The starting design was a nanobody set against a DUF4375 domain-containing protein from Aquimarina, on a mostly helical surface.

Target sequence: MSISDLDQKWFDFTGQYVDKLNQNNGDWSQLTKEEQELAALWRLEMDVHNGGFLQFFTNWGIDCYEHAIRCLKKIGAKKSLDIIRSSFTVIDKYKEDKRLKAYFDLYKLISEDDHTQLDLLDNQYWELPDNIQELTFRVYQVR

Starting nanobody: QVQLVESGGGLVQPGRSLRLSCAASGYTGEPKRMAWYRQAPGKQRELVASIKDDSHIYYADSVKGRFTISRDNGKNTVYLQMNSLKPEDTAVYYCNVGTRFYWGQGTQVTVSS

Structure prediction before any mutation:
């Protein structure tokens, strides 16, 4: 089975729970705990590999982050978990900034030093430190 | 459905050059990040280079100064110019567009005398 086939299987498996979330108008409470975890993992992987942690947080916010870190912990993706927690520490500095009206404002508020830190964390995550698809299959039942 | 097709691999002598290309099809928009990864036998995939739509470029230390990534947004195509090739560069090279899901089938690069 090629790398492409494994990635397709993972995408289809996790993506069904994003579909369920979307069918429920983005309401996480309509999903079970495991469905939340897998939907958030899909969101994390799609956004971070496209535009980095800043894209992920600005698009999906803290609720998605909390479901995603629960998932990473459950599957044992320790290196990836450490990296995203570090990225959250950078983002969390801005939670009391009065200029932060919506997550999208982070793009304009992030200092140059913090942007550089996020870039470094993005690169660490992009190095693929954990085999997330294999860990996902190991922990969640795959049909 | 997004599909990625890598091309340009081959067998070359050390010190020579190759140019890889990867065409993406099935996209409804323009991907923000495109990247090249490689996998040598018995090793994990490693990031070689990436380029974002805002022109930020990353290179792995092992290829800095020798490899150049570029993109043609009009064709949804990413390129890797590989100069001064070394035996250590021998691997299957994969392009990646925006997510781990959008991997190509890979193109073999072999650098040996």
């Amino acid at each position: 089975m090629s790398i492409s086939d494994l990635d397709q299987k993972w995408f289809d498996f996790t993506g069904q729970y994003v579909d369920k979330l979307n069918q429920n108008n983005g309401d996480w409470s309509q999903l079970t705990k495991e469905e939340q975890e897998l939907a958030a993992l899909w969101r994390l992987e799609m956004d971070v590999h496209n535009g980095g942690f800043l894209q992920f947080f600005t698009n999906w916010g803290i609720d998605c982050y909390e479901h995603a870190i629960r998932c990473l912990k459950k599957i044992g993706a320790k290196k990836s978990l450490d990296i995203i927690r570090s990225s959250f520490t950078v983002i969390d500095k801005y939670k009391e900034d009065k200029r932060l009206k919506a997550y999208f404002d982070l793009y304009k508020l992030i200092s140059e030093d913090d942007h550089t830190q996020l870039d470094l964390l993005d690169n660490q995550y992009w190095e693929l430190p954990d085999n997330i698809q294999e860990l996902t299959f190991r922990v969640y039942q795959v049909r | 459905q997004v599909q990625l097709v890598e091309s340009g691999g081959g067998l070359v002598q050390p010190g020579r050059s190759l140019r890889l290309s990867c065409a993406a099809s099935g996209y409804t928009g323009e991907p923000k990040r495109m990247a090249w990864y490689r996998q040598a036998p018995g090793k994990q995939r490693e990031l070689v280079a990436s380029i974002k739509d805002d022109s930020h470029i990353y290179y792995a230390d092992s290829v800095k100064g020798r490899f150049t990534i570029s993109r043609d947004n009009g064709k949804n195509t990413v390129y890797l110019q590989m100069n001064s090739l070394k035996p250590e560069d021998t691997a299957v090279y994969y392009c990646n567009v925006g997510t781990r899901f959008y991997w190509g089938q890979g193109t073999q690069v072999t650098v040996s005398s």

Numbering is sequential along each chain, with no antibody scheme. The structures and binding effects here all come from prediction, so they are plausible estimates rather than measurements.

The binder's CDR1 met target His49 and Asn50, while CDR2 lay by target Asn123, Trp126 and Glu127. CDR3 reached from target Gln8 and Phe11 to Glu45, Met46 and Leu128. The framework took part too: binder Tyr37 and Leu47 sat against target residues 126–128, and binder Trp103 hydrogen-bonded to target Asp7.

## Mutant 1

The edits were Lys52→Thr in CDR2 and Thr99→Tyr in CDR3, where the old residues rested on target Trp126 and Met46, respectively. Predicted binding was greatly reduced, and the start remained the working design. No reliable pose emerged. Threonine may have been too short or tyrosine too bulky.

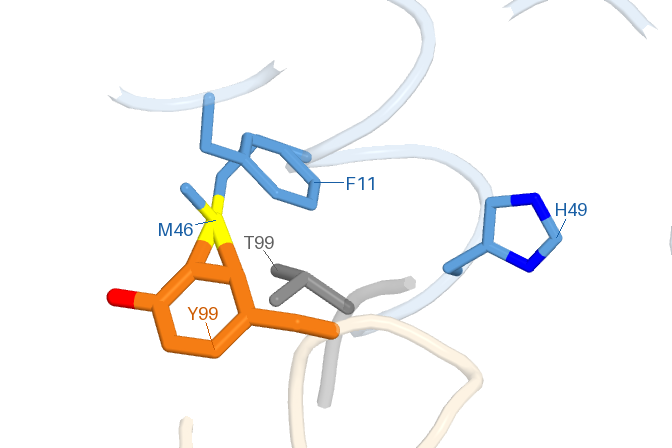
Thr99→Tyr near target Phe11, Met46 and His49, with the old side chain gray, the new one orange and target residues blue. Only one of the repeated predictions is pictured each time, with dashes for its possible hydrogen bonds; some don't hold up in repeat predictions, and the text doesn't count them.

## Mutant 2

Arg33→Trp replaced a CDR1 residue touching target His49, Asn50 and Trp126, and Arg100→Tyr a CDR3 residue salt-bridged to target Glu45. The modelled interface deteriorated sharply. The mutant could not be placed with confidence, so either edit could have been responsible; together they removed positive charge facing an acidic target.

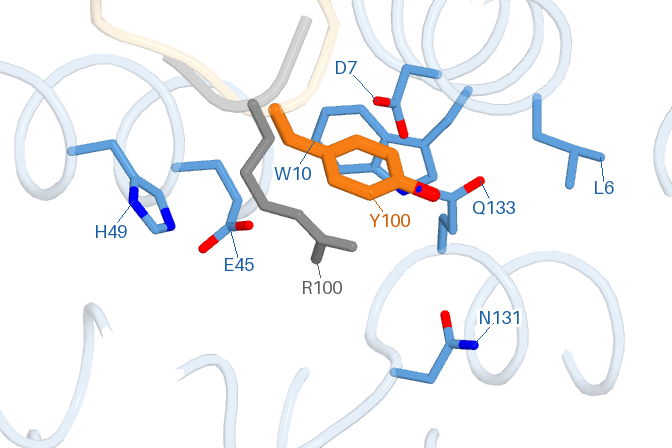
Arg100→Tyr, laid onto the earlier pose, near target Asp7, Glu45 and His49.

## Mutant 3

Phe101→Tyr and Tyr102→Ile both lay in CDR3. Phe101 had leaned on target Gln8 and Phe11, while Tyr102 had no lasting contact. Predicted binding improved, and this became the working design. Tyr101 nestled among target Asp7, Trp10, Phe11 and Met46 and hydrogen-bonded to Glu45 and Gln133. Its hydroxyl probably suited this partly polar pocket, though Ile102 could have helped without a steady contact.

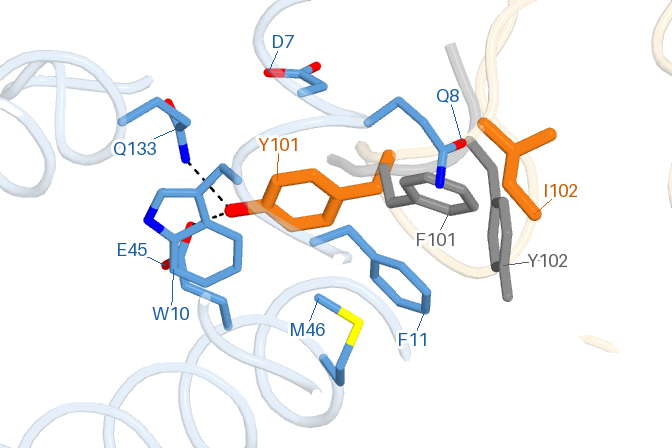
Phe101→Tyr and Tyr102→Ile beside target Trp10, Phe11, Glu45 and Gln133.

## Mutant 4

Next came Lys52→Asn and Arg100→Pro. In the working design, Lys52 formed salt bridges with target Asp119 and Asp122, and Arg100 with target Asp7 and Glu45. Predicted binding fell steeply, leaving no trustworthy pose. Asparagine lacks lysine's charge and reach, and proline may have distorted CDR3.

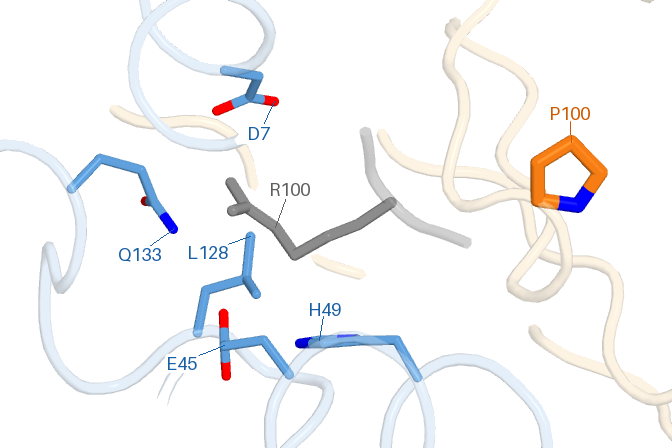
Arg100→Pro, laid onto the earlier pose, near target Asp7, Glu45 and Leu128.

## Mutant 5

Arg33→Met altered a residue hydrogen-bonded to the backbone of target His49, and Tyr101→His the ring lying between target Phe11 and Glu45. The modelled interface deteriorated badly, and its arrangement was uncertain. Methionine cannot donate arginine's side-chain hydrogen bonds, and the smaller histidine may have filled the pocket poorly.

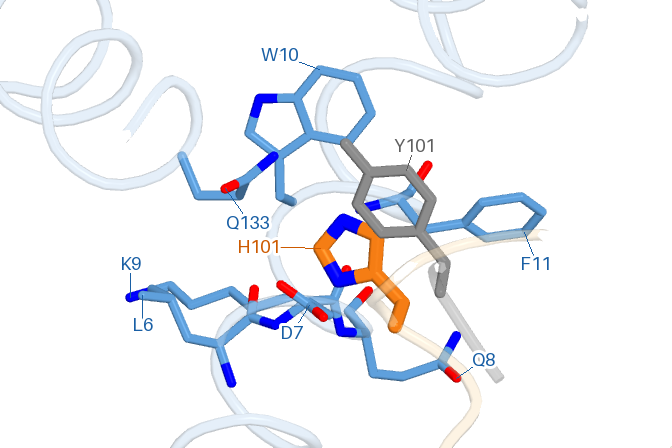
Tyr101→His, laid onto the earlier pose, near target Asp7, Trp10 and Phe11.

## Mutant 6

Thr28→Asp changed a CDR1 residue with no steady contact. Arg100→Phe replaced one that paired with target Asp7 and Glu45 and touched His49, Leu128 and Gln133. The modelled interface improved, and both edits were carried forward. Phe100 gave up the salt bridges but stayed against target His49 and Leu128, while binder Lys32 gained a hydrogen bond to target Tyr107. Asp28 found no partner. Nonpolar packing may matter more than charge at 100, which would point to Arg33→Trp or the tyrosine hydroxyl as the trouble in mutant 2.

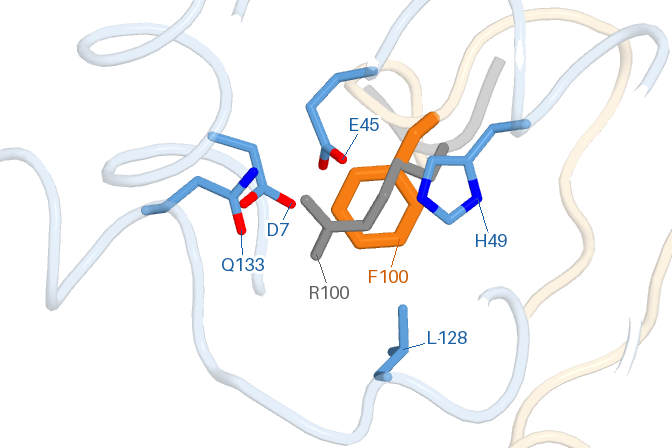
Arg100→Phe among target Asp7, Glu45, His49 and Leu128.

## Mutant 7

Asp53→Asn in CDR2 accompanied Thr99→Ile; neither old residue now touched the target consistently. Predicted binding improved, making this the working design. Ile99 reached target Phe11, and binder Lys52 gained a hydrogen bond to the backbone of target Gly51. A compact hydrophobic side chain plausibly suited the aromatic neighbor. Asn53 made no steady contact, but shedding a negative charge may also have helped.

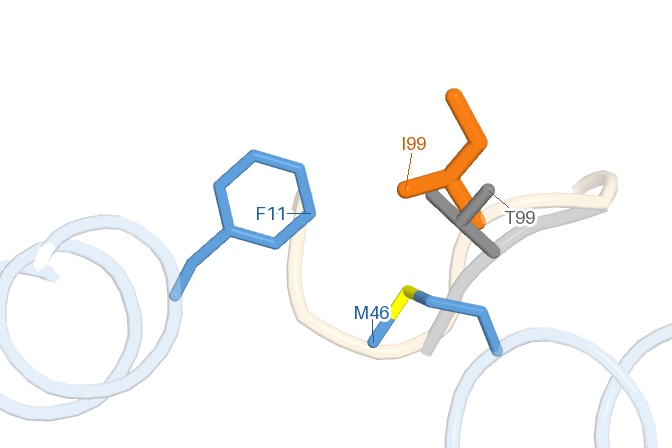
Thr99→Ile beside target Phe11 and Met46.

## Mutant 8

His56→Arg in CDR2 was paired with Tyr101→Phe. His56 had hydrogen-bonded to target Asp119 and Asn123 and rested on Trp126, while Tyr101 bonded to target Glu45. Predicted binding was much reduced. Arg56 formed a salt bridge with target Glu112 but lost histidine's hydrogen bonds, Phe101 lost Glu45, and binder Lys32 left target Asn50 and Tyr107. The new charge pair apparently could not offset these losses.

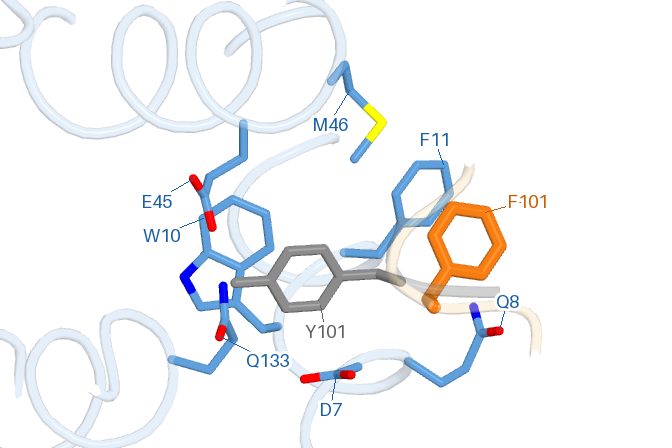
Tyr101→Phe near target Asp7, Phe11, Glu45 and Met46.

## Mutant 9

His56→Arg came this time with Phe100→Arg, changing residues that lay against target Asp119 and Trp126, and His49 and Leu128, respectively. The modelled interface deteriorated. Arg56 reached target Glu112 and His115, and Arg100 regained salt bridges to target Asp7 and Glu45. Yet they left target Trp126 and Leu128, and binder Lys32 again lost its hold. Close fit seemed to count for more than added charge pairs.

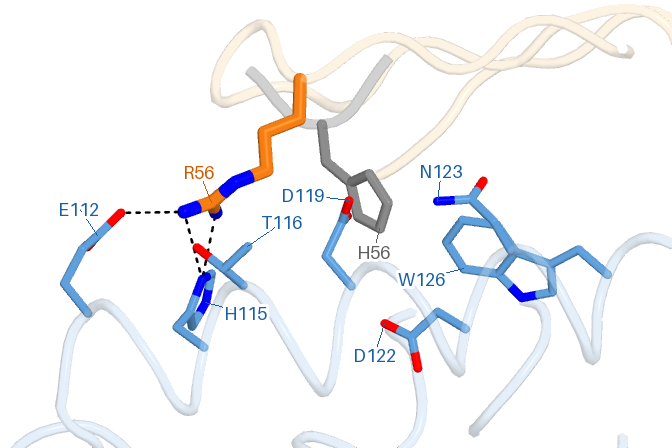
His56→Arg near target Glu112, His115, Asp119 and Trp126.

## Mutant 10

Arg33→Tyr and Lys52→Glu changed residues that both lay on target Trp126, with Arg33 also bonded to target His49 and Lys52 to Gly51 and Asp122. A large reduction in predicted binding followed, with no dependable pose. Glutamate would probably be repelled by target Asp119 and Asp122, and tyrosine may not have reproduced arginine's hydrogen bonding.

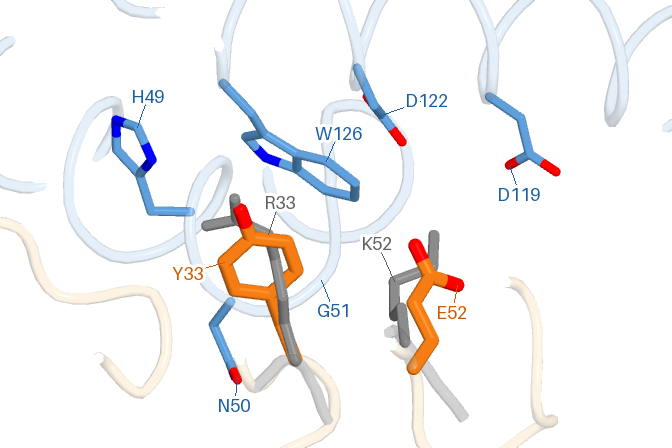
Arg33→Tyr and Lys52→Glu, laid onto the earlier pose, near target His49, Asp122 and Trp126.

## Mutant 11

His56→Tyr and Tyr101→Phe replaced the hydrogen-bond partners of target Asp119 and Asn123, and of Glu45, respectively. Predicted binding was reduced. Tyr56 merely rested on target Asp119, and Phe101 shifted from target Trp10 and Phe11 toward His49. Binder Lys32, Arg33 and Lys52 also lost hydrogen bonds. An aromatic ring alone seemed insufficient without well-placed polar atoms.

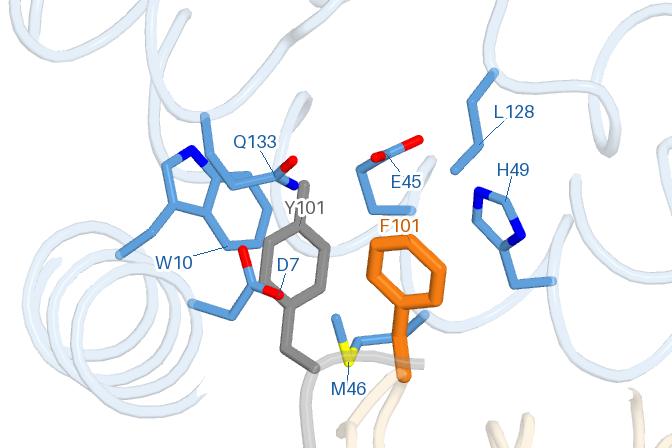
Tyr101→Phe near target Trp10, Glu45, Met46 and His49.

## Mutant 12

Phe100→Arg and Tyr101→Phe restored the starting residues where the working design touched target His49 and Leu128 and bonded to Glu45. The modelled interface deteriorated markedly. Arg100 recovered its salt bridges but missed target Leu128, Phe101 stayed in the pocket without a hydrogen bond, and binder Lys32 lost target Asn50 and Tyr107. This suggested that the earlier gains owed something to these CDR3 positions, without separating their shares.

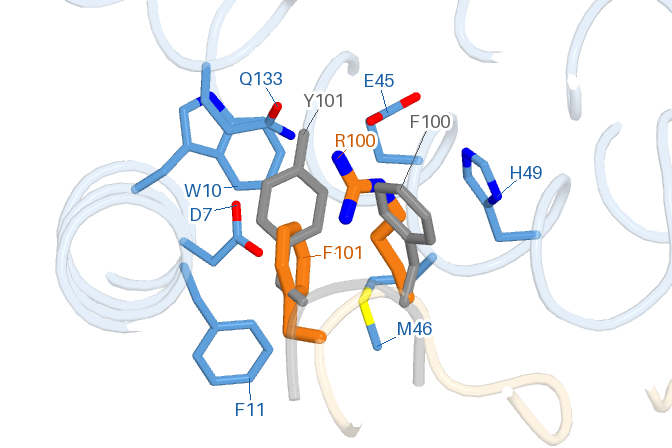
Phe100→Arg and Tyr101→Phe among target Asp7, Phe11, Glu45 and His49.

## Mutant 13

Phe100→Ser replaced the ring against target His49 and Leu128, and Ile102→Asn a side chain that only grazed target Gln8. Predicted binding dropped sharply. Ser100 kept only target His49, Asn102 had no steady partner, and binder Arg45, Lys52 and His56 lost polar contacts. Serine was probably too small to span the site, although Asn102 may have unsettled the loop.

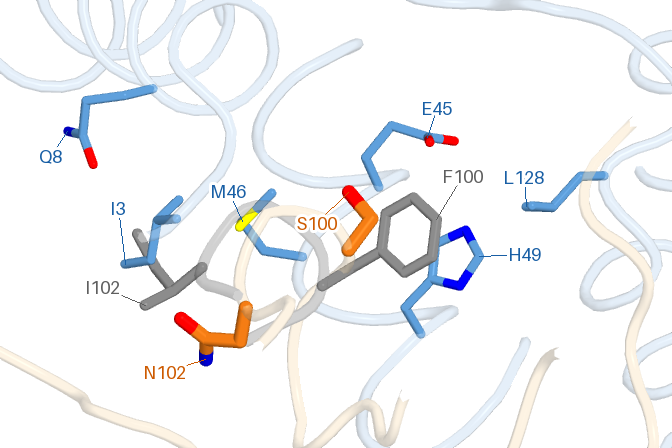
Phe100→Ser and Ile102→Asn near target Gln8, His49 and Leu128.

## Mutant 14

Ser50→Lys and Tyr58→Pro both fell in CDR2. Ser50 had just brushed target Trp126, while Tyr58 lay on target Asn123 and hydrogen-bonded to Glu127. The modelled interface deteriorated greatly. Lys50 reached the backbone of target His49, but Pro58 lost Glu127, and binder Lys32 lost target Asn50 and Gln55. Lysine may have crowded the interface, or proline strained the binder's strand.

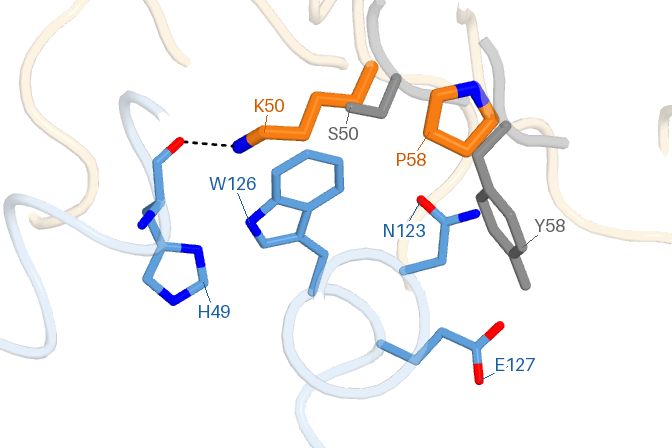
Ser50→Lys and Tyr58→Pro near target His49, Asn123, Trp126 and Glu127.

## Mutant 15

Lys32→Gly removed a CDR1 side chain hydrogen-bonded to target Gln55 and Tyr107, and Tyr101→Phe removed the hydroxyl facing target Glu45. Predicted binding was reduced. Gly32 kept only the backbone bond to target Asn50, while Phe101 still filled its pocket without bonding to Glu45. Either loss of hydrogen bonding could explain the decline.

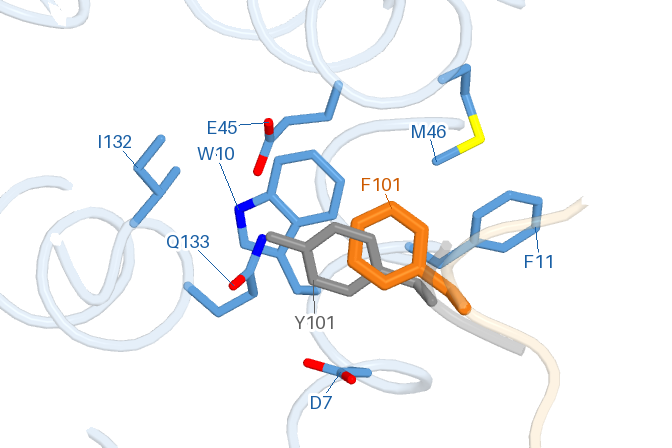
Tyr101→Phe among target Trp10, Phe11, Glu45 and Gln133.

## What the predictions favor

Mutant 7 was the best design, with a confidently modelled interface and predicted binding greatly improved over the start. It carried Thr28→Asp, Asp53→Asn, Thr99→Ile, Arg100→Phe, Phe101→Tyr and Tyr102→Ile.

Final nanobody: QVQLVESGGGLVQPGRSLRLSCAASGYDGEPKRMAWYRQAPGKQRELVASIKNDSHIYYADSVKGRFTISRDNGKNTVYLQMNSLKPEDTAVYYCNVGIFYIWGQGTQVTVSS

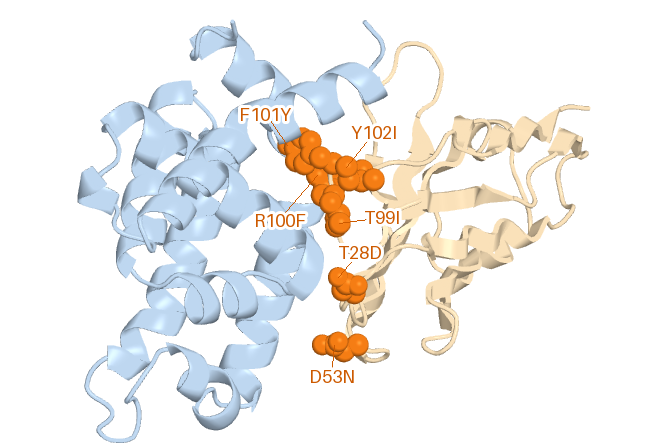
The final complex, with the target pale blue, the binder pale orange and side chains that differ from the start as orange spheres.

Because edits came in pairs, preferences at single positions remain inferences. In CDR3, the predictions favor a compact hydrophobic residue at 99 against target Phe11, phenylalanine at 100 against target His49 and Leu128, and tyrosine at 101, whose hydroxyl reaches target Glu45.

Elsewhere they favor long, basic side chains at binder 32, 33 and 52, gripping target residues 49–51, Tyr107 and Asp122. Binder His56 and Tyr58 supply rings that hydrogen-bond along the target helix from Asp119 to Glu127. Framework Tyr37, Arg45, Leu47 and Trp103 also carried contacts, but were never varied.

The predictions argue against replacing binder Arg33 or Lys52, dropping the Tyr101 hydroxyl, shrinking position 100, or placing proline at 58 or 100. Although the target is acidic, mutants that traded close packing for new salt bridges at 56 or 100 had lower predicted binding than the working design.